The target is a PBP family phospholipid-binding protein from Chitinophaga.

Target sequence: MLKLTDDIKKAESVLNVTSPAFGDRGEIPVKFTKDGLNVSPPLRIKRVPHGTACLAIIMDEMEAAENRRIHWLVWNIPLTHHINEHHIRDVQGMNDFGGISYAGPGAPKGLHHYHISVYALDQPLELAPGANYQELKQAMEGHVLGTGTLTGYYKSKLQ

Starting minibinder sequence: LSPAIFEQLAQYYAQALVRNGADSGLDSVPPFPDPDALDPDDPSASPEERLYRRMMRLAAERLRKQGFDFGGLTEEDRRRILELAREMARSPQ

In silico complex, binder last:
């Protein structure tokens, strides 16, 4: 009874994702936004499941499922516990802002919440640079060993 | 070149630099990896090399579907792409 419940929770949400730059549910520093240097924040990753071959990252801005905006897609990251700021390495996908790699928090004006989810994968994905969110989600299906999420907010200053 | 195609090309080169040697002198970097010269089914290649070759072919196919012509790059564009690709390949680990 208890063991089955624990195993299910371990399989679904076991990674701990933090940042040395901001706390979970904290304010994202301007450096990592379109109002600053627009570079990805540093990440720390713990409790990576056994059998993990590589990592993937999805950063999104969700008001509702149908209003998801994709800011950052990375996959086939070699297993690591530290991701430095301005991570432009590994395989990167198409964001919803007309580019590849990281597109930080920005317009429209107002308070927005962002989720940085890290996925532990049991094998590298056969997915080329420039793939979009739906392609990445499809390629990951059946390969995710665990996930963890860091949440932050940013209040955009201008239009 | 659109910013998205420019970045895809830099990622394409960066994968080749990581695979084939990132400490390049100017002449050691392949001018453009020819995806049609890569055999992802070569039995003498390691599983990692076959994955690399398959990913490079898929990347080229995506670029071609976006209308990119590998023969149409100016020397200035190639130089800029290479500079970004070298930065990507040298990123701190």
């Amino acid at each position: 009874m208890l063991k089955l419940t624990d195993d299910i929770k371990k399989a679904e949400s076991v990674l701990n994702v933090t940042s040395p730059a901001f706390g979970d549910r904290g304010e994202i520093p301007v450096k990592f936004t379109k109002d600053g240097l627009n570079v990805s924040p540093p990440l720390r990753i713990k409790r990576v499941p056994h059998g993990t071959a590589c990592l993937a990252i999805i950063m999104d801005e969700m008001e509702a499922a149908e209003n998801r905006r994709i800011h950052w897609l990375v996959w086939n990251i070699p297993l690591t516990h530290h991701i430095n700021e301005h991570h432009i390495r590994d395989v990167q996908g198409m964001n919803d802002f007309g580019g590849i790699s990281y597109a930080g928090p920005g317009a429209p004006k107002g308070l927005h919440h962002y989720h940085i989810s890290v996925y532990a994968l049991d094998q590298p994905l056969e997915l080329a640079p420039g793939a979009n969110y739906q392609e990445l989600k499809q390629a990951m299906e059946g390969h995710v060993l665990g996930t963890g999420t860091l949440t932050g907010y940013y209040k955009s200053k201008l239009q | 070149l659109s910013p998205a195609i420019f970045e895809q090309l830099a990622q394409y080169y960066a994968q080749a630099l990581v695979r084939n040697g990132a400490d390049s002198g100017l002449d050691s970097v392949p001018p453009f990896p020819d995806p049609d010269a890569l055999d992802p089914d070569d039995p003498s290649a390691s599983p990692e090399e076959r994955l690399y070759r398959r990913m490079m072919r898929l990347a080229a196919e995506r670029l071609r579907k976006q209308g990119f012509d590998f023969g149409g790059l100016t020397e200035e564009d190639r130089r800029r792409i290479l500079e970004l690709a070298r930065e990507m390949a040298r990123s701190p680990q």

All structures and outcomes here were computed, and none has been tested experimentally.

The first variant was E7L/P92Y. In the binder's first helix, E7 had packed against target I100 and hydrogen-bonded to its backbone, while P92, in the tail, had only grazed target N84. This variant was predicted to bind far worse than its parent, the starting design. It had no reliable binding pose. Leucine cannot make a side-chain hydrogen bond and tyrosine lacks proline's rigidity, so either could have been responsible.

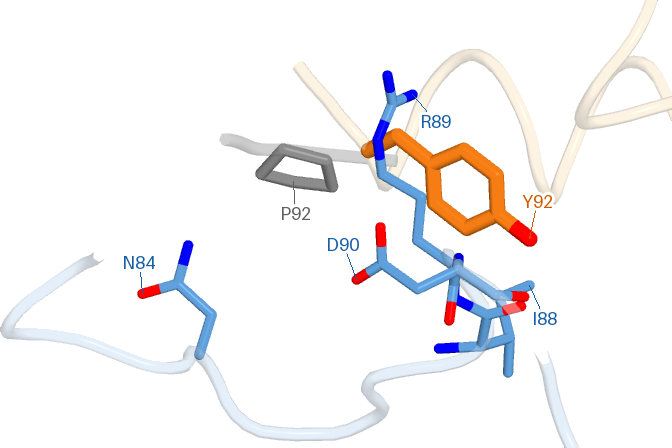
P92Y laid onto the parent's pose near target N84, I88, R89 and D90, with the old side chain gray, the new one orange and target residues blue. Throughout, dashed lines are the polar contacts of just the one model drawn; a bond that most other predictions lack is treated as absent in the text.

P92A changed only the tail proline beside target N84. Introducing it brought a large decline in predicted binding. Again no dependable pose emerged. Since the proline had made so little contact, its value probably lay in restraining the tail's backbone.

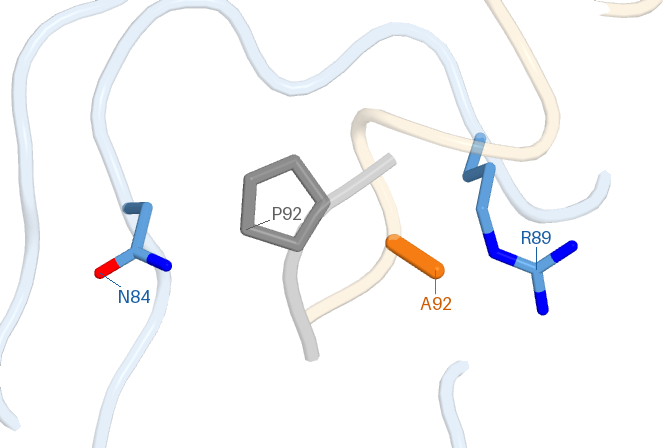
P92A with target N84 and R89.

A59F enlarged a residue in the second helix that had rested against target P129. After this mutation, the binder showed a large loss in predicted affinity. Its placement became uncertain, perhaps because a spot that accommodated a methyl group had no room for an aromatic ring.

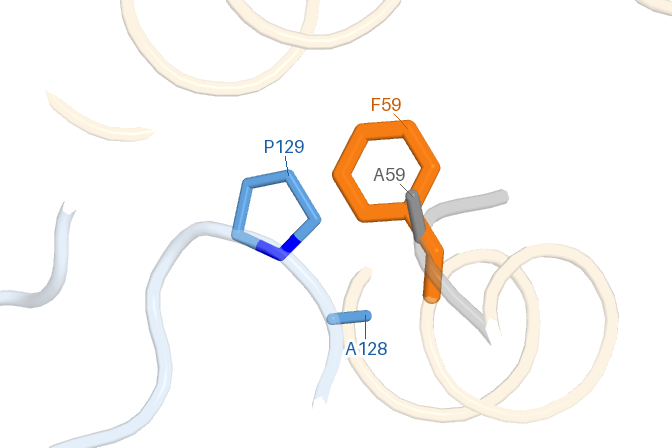
A59F with target A128 and P129.

R62Q/E87P altered two helices. Binder R62, in the second, had lain against target G130 and A131 and formed a salt bridge with E135. Binder E87, in the third, had contacted target I88. The pair made for a far worse binder in the model, with no convincing pose. Glutamine cannot form the salt bridge and proline can disrupt a helix, but their effects were not separated.

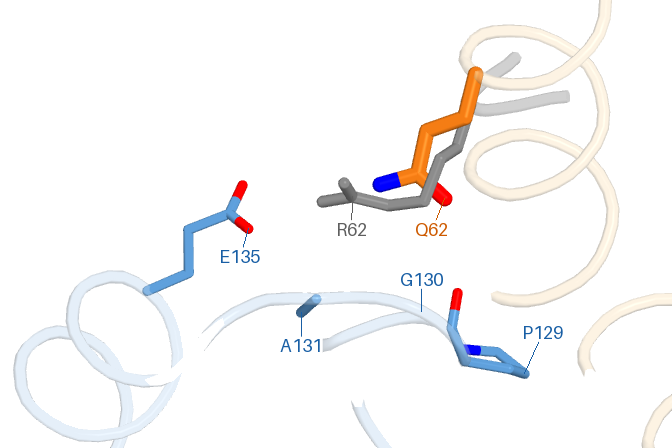
R62Q laid onto the parent's pose near target P129, G130, A131 and E135.

L58V/P92N combined a change in the second helix, where L58 had brushed target E126 and A128, with another replacement of the proline near target N84. The variant was predicted to bind far worse and found no well-defined pose. Losing the proline may have been enough, as with P92A, so this said little about valine.

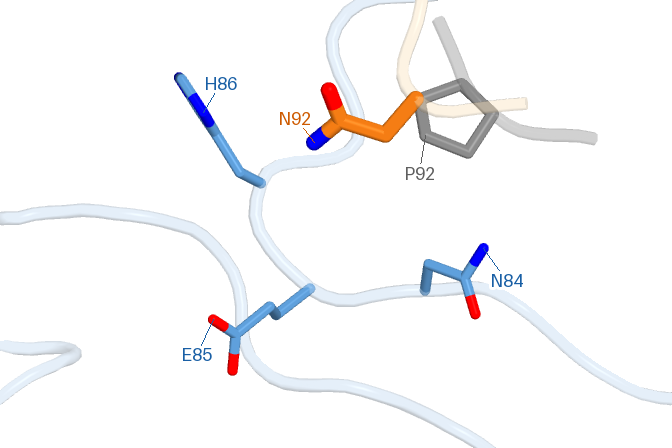
P92N with target N84, E85 and H86.

R54L/M88H replaced binder R54, which had leaned on target E126 in a salt bridge, and binder M88, which had packed against target I88. Introducing both gave a steep decline in computed binding. The complex could not be modelled with confidence. Removing a charge pair and putting a polar ring beside an isoleucine were both plausible costs.

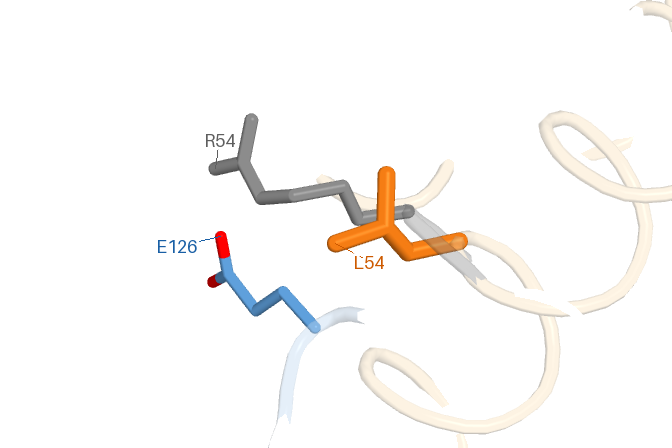
R54L with target E126.

Q8M/A14K fell in the first helix, where Q8 had contacted target I100 and G130 and A14 had no consistent partner. After these mutations, the binder showed a gain in predicted affinity and became the new parent. M8 kept the same neighbors, while K14 hydrogen-bonded to the backbone of target R89. In the tail, S91 met target I88, and Q93 touched target T80 and bonded to the backbone of P78. A greasier side chain beside I100 and lysine's longer reach could each have helped.

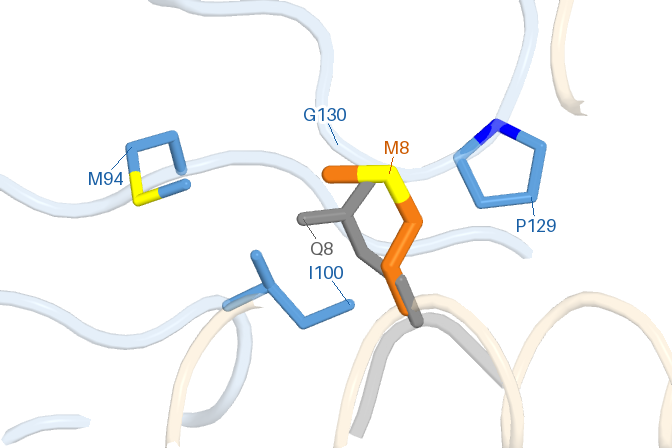
Q8M with target M94, I100, P129 and G130.

E7Y/A59M replaced the glutamate bonded to the backbone of target I100 and the alanine that now lightly touched target A128 and P129. This made for a worse binder in the prediction, and the parent was kept. Y7 still lay against I100 but hydrogen-bonded to target Q92 instead. M59 packed against P129, while binder R62 lost contact with target G130 and A131. As with A59F, added bulk may have pushed the helix away, though the lost backbone bond could also have mattered.

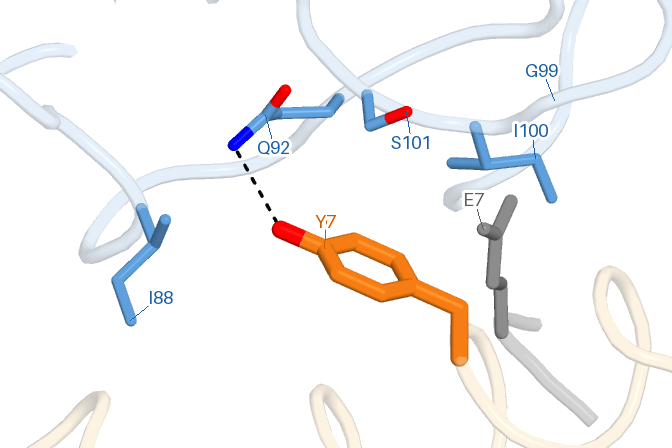
E7Y with target I88, Q92, G99, I100 and S101.

E7Q/Y13W changed the same partner of target I100, along with a first-helix tyrosine that had no regular target contact. The variant was predicted to bind better and was carried forward. Q7 preserved the backbone bond to I100 and also touched target G99, and binder S91 regained contact with target R89. W13 stayed off the interface. Glutamine may have suited the site by offering hydrogen bonding without a charge, although an indirect benefit from tryptophan remained possible.

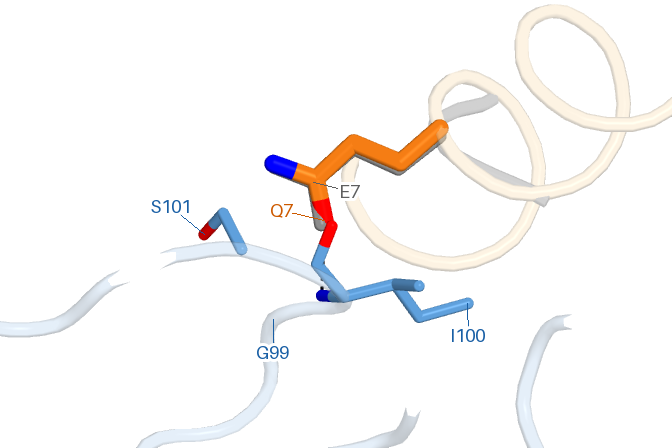
E7Q with target G99, I100 and S101.

K14L/A89M involved two partners of target R89. Binder K14 had packed against it and bonded to its backbone, and binder A89, in the third helix, had bonded to it through its own backbone. Introducing the pair caused a large drop in predicted binding. M89 retained its bond, but L14 merely brushed target D90. Binder M55, S91 and Q93 also lost interactions with target V91, R89 and N84, respectively. The missing lysine bond was a likely contributor, though methionine was not tested alone.

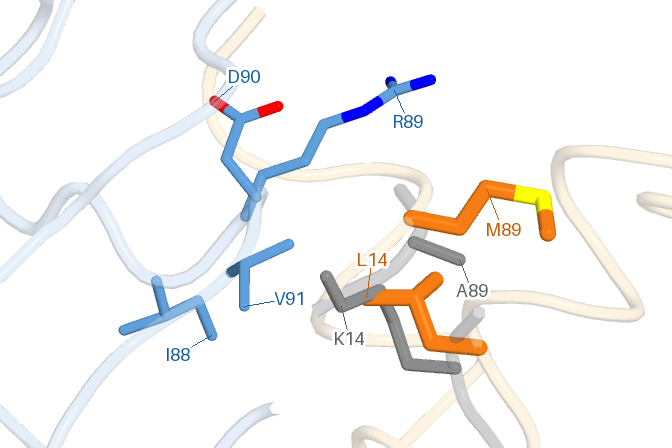
K14L/A89M with target I88, R89, D90 and V91.

Q7I/M88L replaced the glutamine that contacted target G99 and I100 and the methionine against target I88. After these mutations, predicted affinity fell far below the parent's, and no trustworthy pose remained. Like leucine earlier, isoleucine at position 7 could not hydrogen-bond through its side chain. Leucine at 88 may also have fitted less well than flexible methionine.

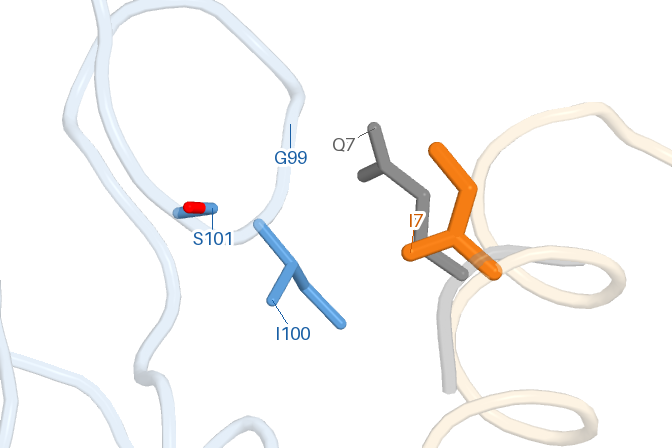
Q7I with target G99, I100 and S101.

A4D/S91D placed acids near both ends of the binder. A4 had skimmed target M94, G98 and I100, and S91 had packed against target I88 and R89. The result was a far worse binder in the model. D4 and D91 made only glancing contacts. Binder R62 left target G130, E87 left target I88, and Q93 lost a backbone bond with target N84. Charges may have been poorly tolerated beside these hydrophobic residues, even with target R89 nearby.

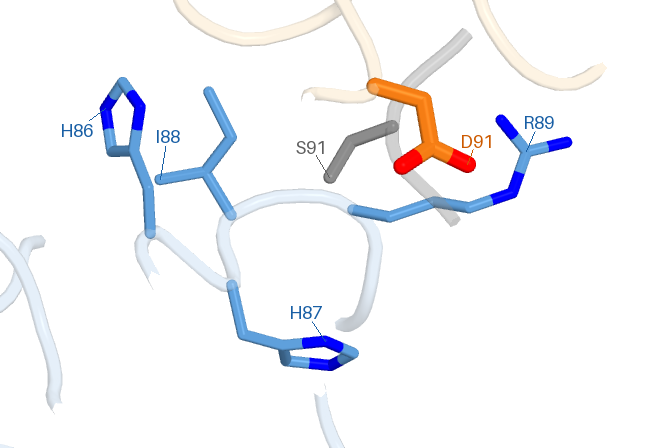
S91D with target H86, H87, I88 and R89.

L84R changed a third-helix leucine that had no lasting contact with the target. The variant was predicted to bind better and became the parent. R84 itself only grazed target I88. In the second helix, however, M55 traded target V91 for E126 and L127, and R62 gained a bond to the backbone of target P129. The benefit thus seemed indirect, perhaps a subtle reseating of the helices.

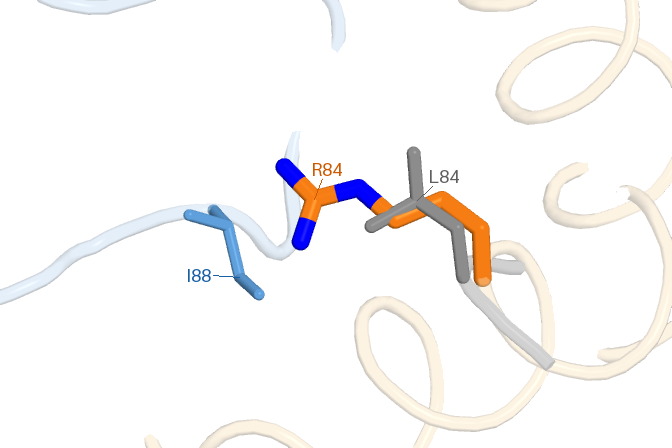
L84R with target I88.

M8L/V29E replaced the methionine against target I100 and G130 and a loop valine outside the interface. Introducing them improved predicted binding, and both were kept. L8 packed against target I100 and P129, while E29 found no steady partner. Binder L58 settled against target A128, although Q11 lost a bond to the backbone of target Q92. Leucine may have fitted the hydrophobic patch more snugly, but the glutamate could have contributed from afar.

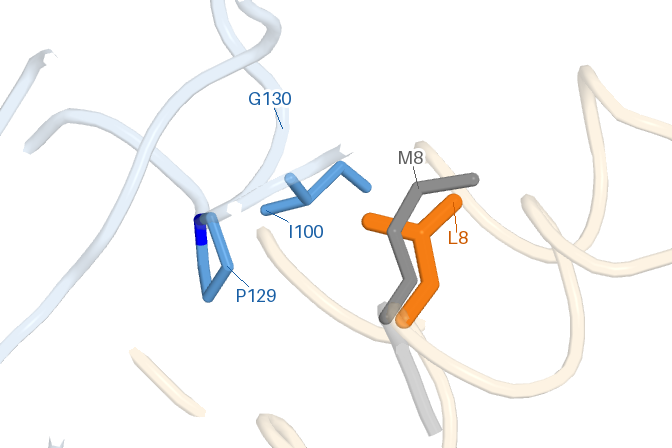
M8L with target I100, P129 and G130.

L58F enlarged the leucine now resting on target E126 and A128. After this mutation, the binder showed a large loss in computed affinity. F58 held E126 but not A128. Binder L51 gained contact with E126, while A59 and V18 parted from target P129 and R89, respectively. The ring was probably too bulky for the helix to lie close along this loop.

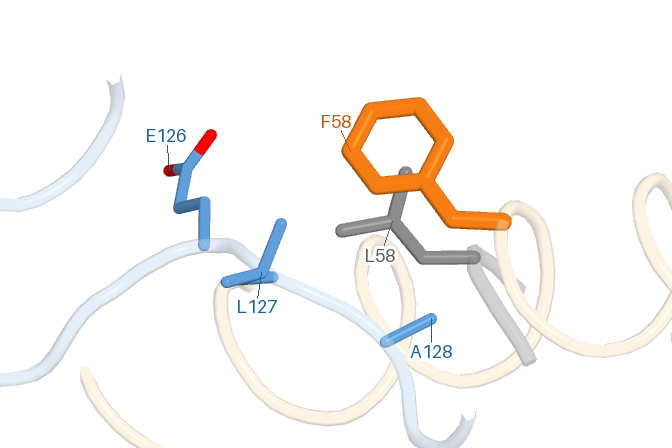
L58F with target E126, L127 and A128.

Q11I/S91E changed a first-helix glutamine against target P129 and the tail serine against target I88. This made for a far worse binder in the prediction. Both new residues kept those partners, but binder R54 and M55 lost packing against target E126, and V18 left target R89. An acid at 91 had now featured in two large declines, though never alone, and the local contacts did not explain this one.

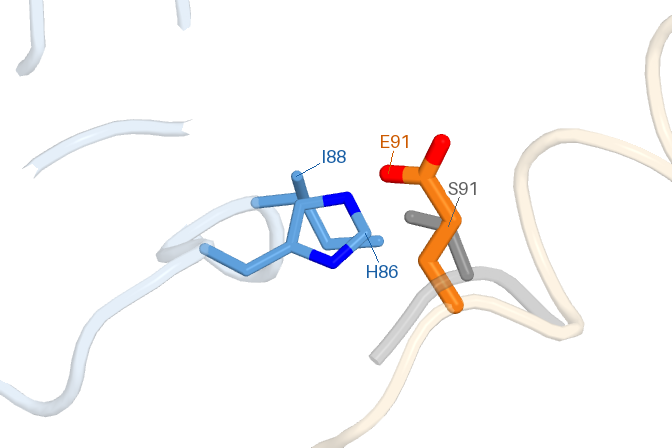
S91E with target H86 and I88, with the parent laid onto the variant's pose.

The best design was the M8L/V29E variant, which carried E7Q/Q8L/Y13W/A14K/V29E/L84R relative to the start. It was predicted to bind far better than the starting design, with a confidently modelled interface.

Final sequence: LSPAIFQLLAQYWKQALVRNGADSGLDSEPPFPDPDALDPDDPSASPEERLYRRMMRLAAERLRKQGFDFGGLTEEDRRRILERAREMARSPQ

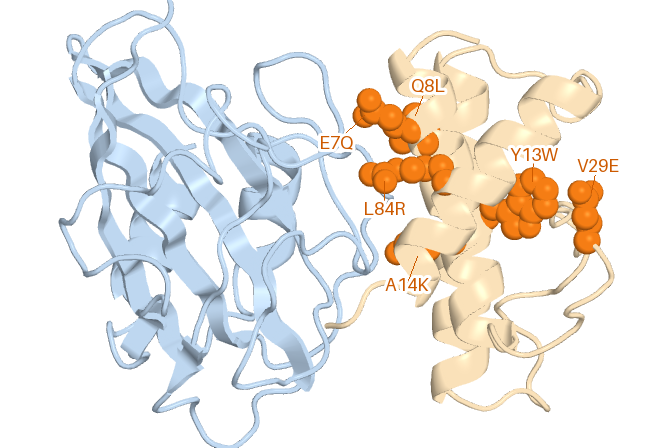
The final complex, with the target pale blue, the binder pale orange and side chains that differ from the start as orange spheres.

The predictions favored a binder that fitted closely against the target's loops and hydrogen-bonded to their backbone. In the first helix, that meant glutamine at 7 for target I100, leucine at 8 against I100 and P129, and lysine at 14 reaching R89, although each arrived with a second mutation. The second helix did best with leucine at 58 and a small alanine at 59 along target E126 to P129. It also retained M55 for packing, and R54 and R62 for salt bridges to target E126 and E135. Toward the tail, the best design kept E87, M88 and S91 against target I88, and the predictions supported arginine at 84 and proline at 92 despite their scant contacts.

The clearest things to avoid in the model were phenylalanine at 58 or 59 and loss of P92. Aliphatic residues at 7 or 14, acids at 4 or 91, and replacement of R54, R62 or M88 were also disfavored, but only in paired mutations.